The site to be bound, on a bacterial YceI-like domain-containing protein, poses a problem of polar recognition. Its strands and loops display acidic and amide side chains, with a few hydrophobic ones scattered among them. Water already solvates these polar groups well, so a binder must replace the hydrogen bonds it displaces while finding enough nonpolar surface to pack against. Nothing here is measured in a lab: the structures are predicted, and each effect is judged from a model's assessment of the interface.

Target sequence: MPIPAIAHRATPTGLRRLFLGLICGAMLSASSSSAQTTENGFAFDVRISLSAKAAAKLAALSEGIIVSASYSGTPTPSAAKHADEIGQIDLGREEIEMQGHAGTVHVTGAKVNQKHLPWIEGPVLLNINVYSARHSGQDNILACDFFDGELRNAARQPVSLHCSLIAEHIDTRHKQ

Starting design, a helical minibinder of 72 residues: MEKMTLEEFLEKAEKHINLTEEERELLDENLTDNFKEDIKELIKENKEFKRLMRRLKNFSHEFQPFFEYIFS

The binder's helix 4 lies across the target's strands and reaches the loop carrying E85 and I86. The end of helix 1 and the start of helix 5 approach target R134, D139 and N140. Each trial mutates the parent, meaning the best binder design so far, and is compared with it.

## Trial 1: R51E

R51E makes the modelled interaction much weaker. In the parent, R51 on helix 4 packs against target D148 and H174, whereas the glutamate only grazes D148. Placing a carboxylate beside an aspartate probably adds repulsion to the loss of packing. The starting design remains the parent.

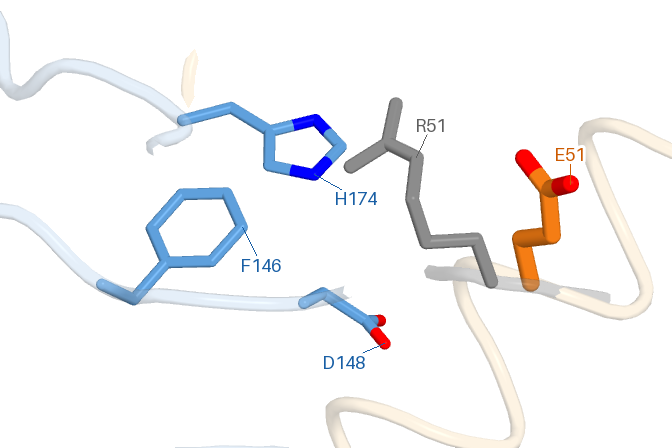
R51E near target F146, D148 and H174, with the old side chain in gray, the new one in orange and target residues in blue. Dashes in these pictures mark polar contacts in a single prediction; the text follows the consensus of the predictions, so the two can differ.

## Trial 2: R24A, R55V, F67K, F71L

Together, R24A, R55V, F67K and F71L give a far poorer predicted binder, and none is kept. In the parent, R24 on helix 2 forms a salt bridge with target D171, R55 on helix 4 rests on target F146, and F67 and F71 on helix 5 meet target I86 and E85. The variant cannot be placed reliably on the target, so its contacts are unknown and no single mutation can be blamed.

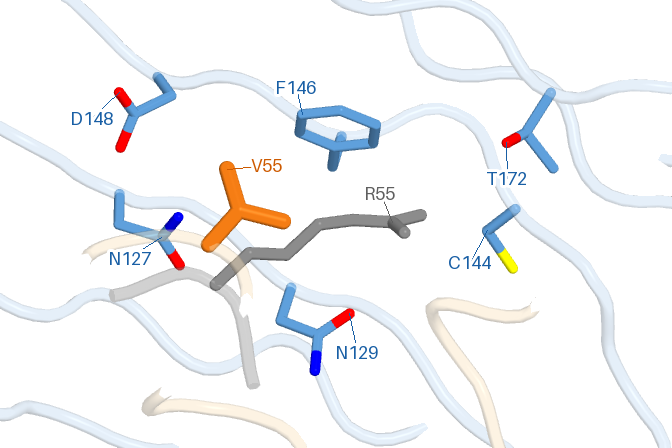
R55V with target N127, N129, C144, F146, D148 and T172.

## Trial 3: K15N, R51G, R54Y, R55H

The variant carrying K15N, R51G, R54Y and R55H underperforms badly in silico and is dropped. The parent's K15 and R54 form salt bridges with target D139 and D148, and all four mutations strip positive charge from a binder facing an acidic surface. Glycine may also loosen helix 4. Both explanations are tentative, since the model finds no dependable binding arrangement.

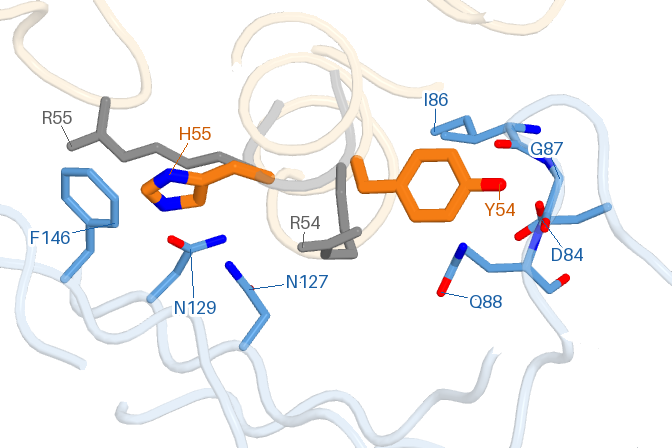
R54Y and R55H, with the variant laid onto the parent's pose, beside target D84, I86, Q88, N127, N129 and F146.

## Trial 4: E62Y

With E62Y, the modelled interaction gets stronger. Binder E62, at the start of helix 5, forms a salt bridge with target R134. Tyrosine gives that up, but packs against target R134, D139 and N140 and hydrogen bonds to the N140 backbone. An exposed salt bridge often gains little over solvation by water, so a ring that covers the loop and adds a polar anchor is plausibly worth more. This variant becomes the parent.

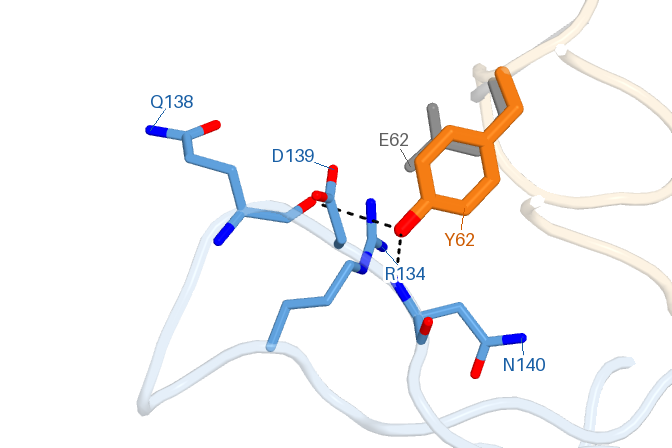
E62Y with target R134, Q138, D139 and N140.

## Trial 5: M53R

The M53R variant is predicted to bind much more weakly. On helix 4, M53 only brushes target I86, while arginine packs against it and forms a salt bridge with target E85. However, binder K57 loses its own salt bridge and packing with E85. The new charge may simply compete with a neighbor for the same partner, which shows why a gained contact must be read alongside its surroundings. M53 stays.

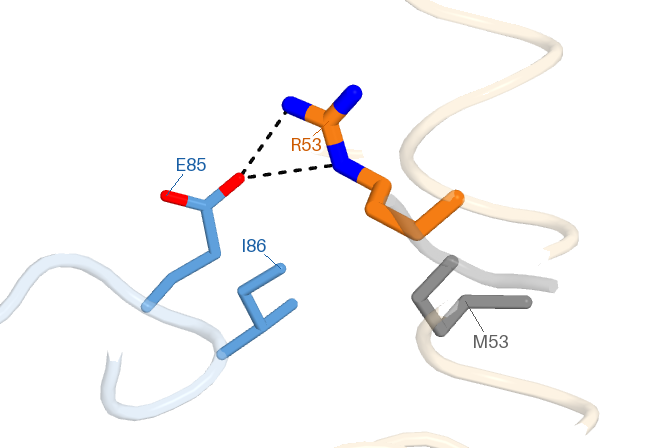
M53R beside target E85 and I86.

## Trial 6: H16E, I43A, R51I, Y62E

Combining H16E, I43A, R51I and Y62E yields a poorer predicted binder, so the parent stands. On helix 1, E16 gains a salt bridge with target R134 but sits close to the like charge of target D139. Reverting binder position 62 removes the tyrosine's packing and hydrogen bond. A43 on helix 3 still meets target I86, and I51 still meets target D148 and H174. Suspicion therefore falls on positions 16 and 62, with trial 4 giving separate evidence against the reversion.

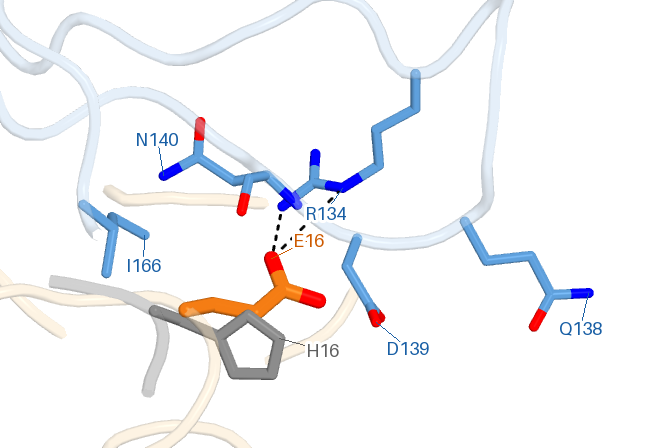
H16E with target R134, Q138, D139, N140 and I166.

## Trial 7: E23G

E23G weakens the modelled interaction sharply and is discarded. Binder E23 on helix 2 makes only glancing contact with target F146, and glycine makes no lasting contact, so the interface does not explain a loss this large. Glycine's poor helix propensity is one possible cause.

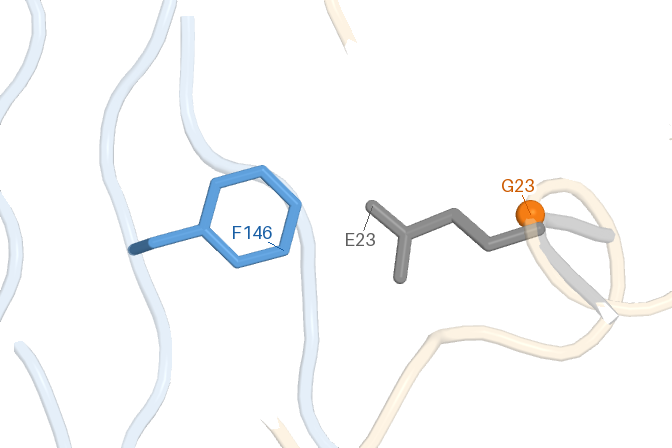
E23G near target F146.

## Trial 8: E23N, I43M, Y62I, F71I

With E23N, I43M, Y62I and F71I, predicted binding is about unchanged, and the parent is retained. Binder M43 and I71 preserve the packing against target I86 and E85, while I62 keeps target R134 but loses D139 and N140. Binder Q-independent changes elsewhere may compensate, namely new hydrogen bonds from H16 to target N140 and from R51 to target H174. Like glycine, N23 has no steady partner, which suggests that lost contact was not the trouble in trial 7.

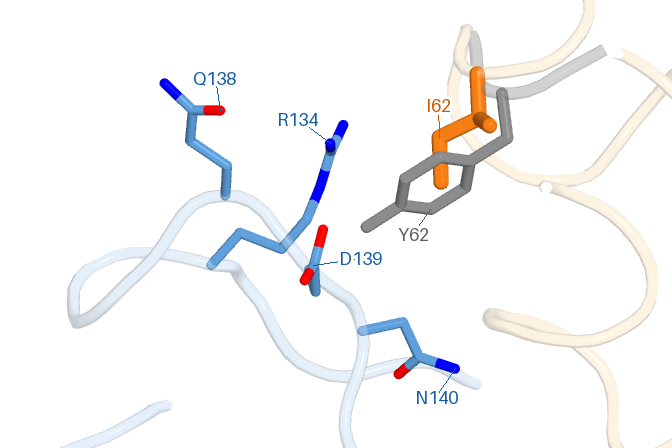
Y62I with target R134, Q138, D139 and N140.

## Trial 9: F71K

F71K performs much like the parent in silico. The phenylalanine on helix 5 lies against target E85, whereas lysine forms no persistent contact despite its complementary charge. The ring's packing appears dispensable, although new hydrogen bonds from binder N58 to target S68 could mask a cost. F71 is kept.

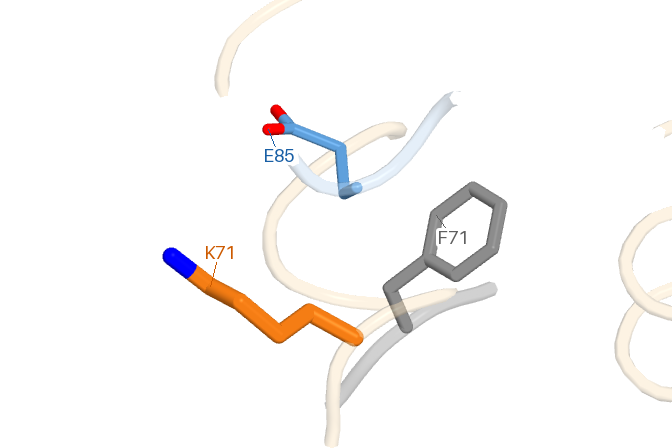
F71K near target E85.

## Trial 10: T20H, R55S, F59V, F71H

The set T20H, R55S, F59V and F71H is predicted to bind far more weakly and is not carried forward. The binder shifts on the target, and H20, S55 and H71 all make new hydrogen bonds. Yet S55 lacks the arginine's packing against target F146, and V59 keeps target Y131 while losing N129 and N140. Binder N18 also loses its hydrogen bonds to target I170 and T172. The new polar contacts apparently cannot repay these losses, though the individual effects are inseparable.

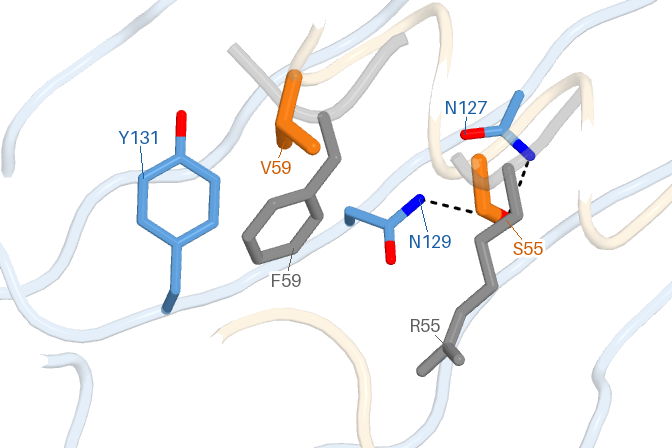
R55S and F59V, with the old binder laid onto the new pose, beside target N127, N129 and Y131.

## Trial 11: Y62W

Y62W underperforms the parent in silico. Tryptophan packs against the same target residues as tyrosine, R134, D139 and N140, but lacks the hydrogen bond to the N140 backbone. A larger ring seems to be no substitute for a well-placed hydroxyl, and Y62 stays.

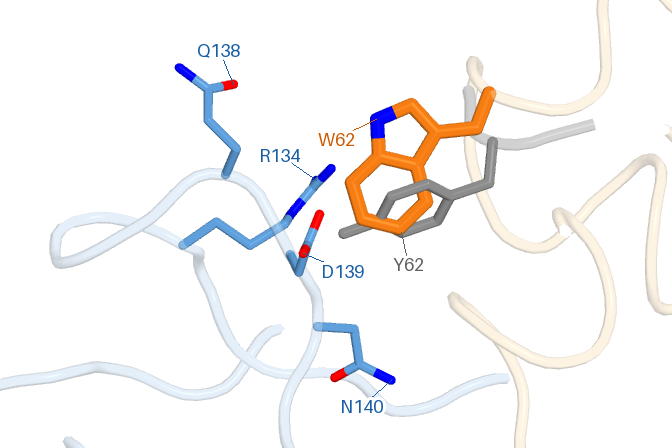
Y62W with target R134, Q138, D139 and N140.

## Trial 12: Y62N

Y62N gives a poorer predicted binder. Asparagine can form hydrogen bonds, but here it only skims target R134 and Q138, losing both the tyrosine's packing and its bond to target N140. Read with trial 11, this suggests that tyrosine is useful for combining reach, packing and a polar tip. The parent is unchanged.

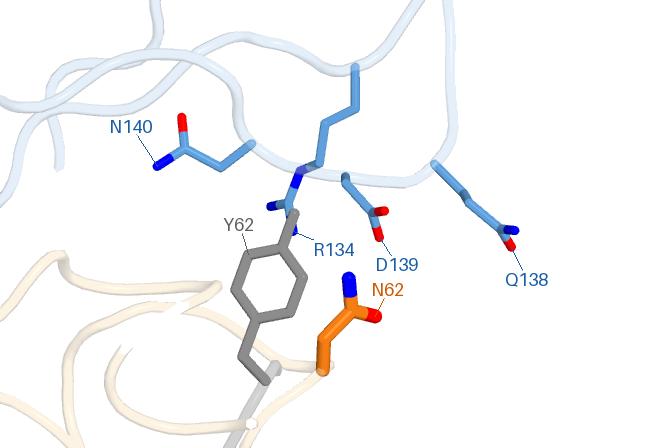
Y62N with target R134, Q138, D139 and N140.

## Trial 13: H16Q, I43A, R51I, S60D

The variant with H16Q, I43A, R51I and S60D is predicted to bind more tightly and becomes the parent. Q16 keeps the histidine's contacts and adds hydrogen bonds to target D139 and the N140 backbone, without the like charge that E16 brought. In the loop after helix 4, D60 turns the serine's hydrogen bond with target R134 into a salt bridge. Its backbone also bonds to target Y131, although its charge lies near target E95.

A43 and I51 keep the same packing partners. Both also appeared in trial 6, making Q16 and D60 tempting explanations, but no variant isolates any of the four. Unlike E51, I51 holds against target D148 and H174, so this position seems to tolerate a hydrophobic side chain in place of a positive charge.

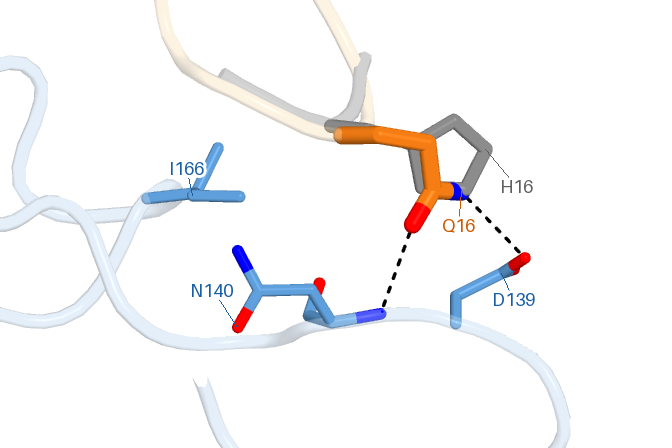
H16Q with target D139, N140 and I166.

## Trial 14: N18W, K50Y, I51N, R55W

N18W, K50Y, I51N and R55W together make the modelled interaction far weaker, and all are discarded. In the parent, N18 and K50 hydrogen bond to the target backbone at I170 and I86, while I51 and R55 pack around target D148, H174 and F146. Bulky aromatics may crowd these sites, but the variant's placement is too uncertain to show it.

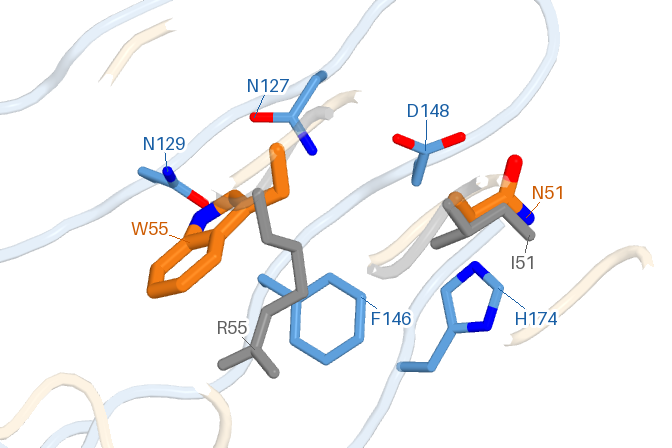
R55W and I51N, with the variant laid onto the parent's pose, beside target N127, N129, F146, D148 and H174.

## Trial 15: E21K, R24K, I51H, N58S

With E21K, R24K, I51H and N58S, the design is a much poorer predicted binder, so the parent stays. Binder positions 21 and 24 have little or no target contact before or after, and H51 keeps target D148 but loses H174. The largest change is on helix 4, where N58 hydrogen bonds with target S68, N127 and N129 and the shorter serine hardly reaches them. Losing that network is a likely cause, though it is not isolated here.

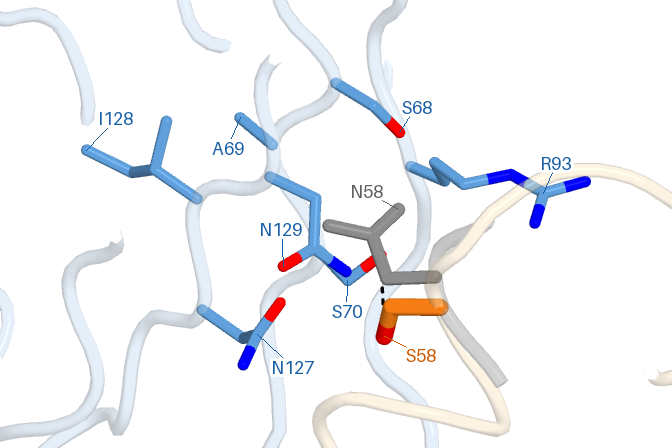
N58S with target S68, A69, S70, R93, N127, I128 and N129.

## Trial 16: N58L

N58L alone greatly weakens predicted binding. Leucine is close to asparagine in size and packs against target S70 and N127, but its side chain cannot hydrogen bond. The bonds to target S68, N127 and N129 disappear and the binder shifts, with the L58 backbone bonding to target R93. This patch of strand appears to need an amide that both donates and accepts hydrogen bonds. N58 is retained.

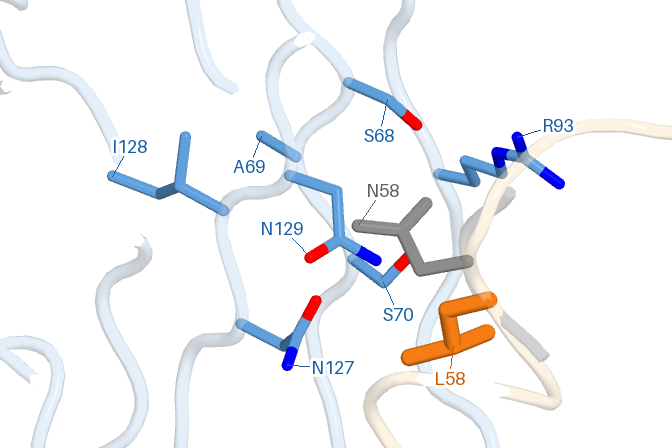
N58L with target S68, A69, S70, R93, N127, I128 and N129.

## Trial 17: K57Y

The K57Y variant underperforms in silico and is not adopted. K57 on helix 4 forms a salt bridge with target E85 and lies against I86, while tyrosine finds no stable partner. The binder also moves, and its N58 loses hydrogen bonds to target S68. Lysine probably suits this loop because it offers a charged tip to the acid and an aliphatic stem to the isoleucine.

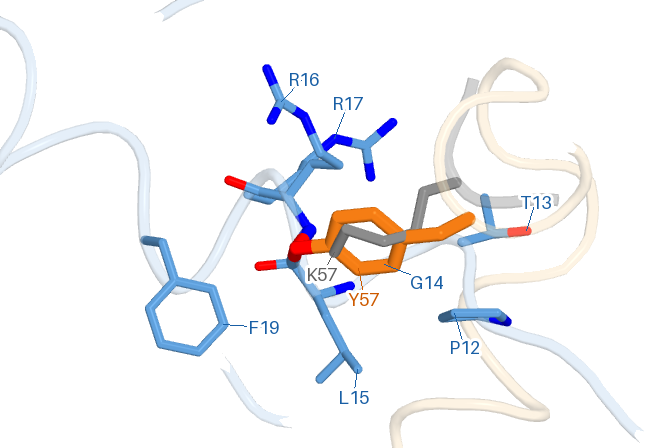
K57Y, with the old binder laid onto the new pose, and target P12, T13, G14, L15, R16, R17 and F19.

## The final design and what the target wants

The best design overall comes from trial 13. It carries H16Q, I43A, R51I, S60D and E62Y, and is a far better predicted binder than the start.

Final sequence: MEKMTLEEFLEKAEKQINLTEEERELLDENLTDNFKEDIKELAKENKEFKILMRRLKNFDHYFQPFFEYIFS

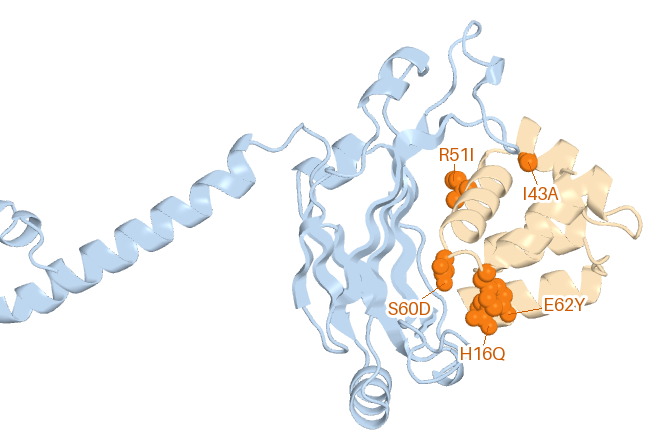
The final complex, with the target in pale blue, the binder in pale orange and side chains that differ from the start as orange spheres.

The predictions favor a binder whose helix 4 presents a small amide, N58, to target S68, N127 and N129. Around it they favor long basic side chains that also pack: K57 at target E85 and I86 and, on the less direct evidence of combined mutations, R54 at target D148 and R55 at target F146. Binder position 51 accepts arginine or isoleucine against target D148 and H174.

At the target loop bearing R134, D139 and N140, the clearest predicted gain comes from tyrosine at binder position 62, which supplies both packing and a hydrogen bond to the backbone. A neutral amide at binder position 16 and an aspartate at 60 are favored as part of a group, while positions 43 and 71 appear tolerant.

The predictions disfavor an acid facing target D148, a hydrophobic replacement for binder N58, an aromatic in place of K57, an arginine at 53 that competes with it, and glycine at 23 in helix 2. Above all, they favor new contacts that leave the existing polar network intact.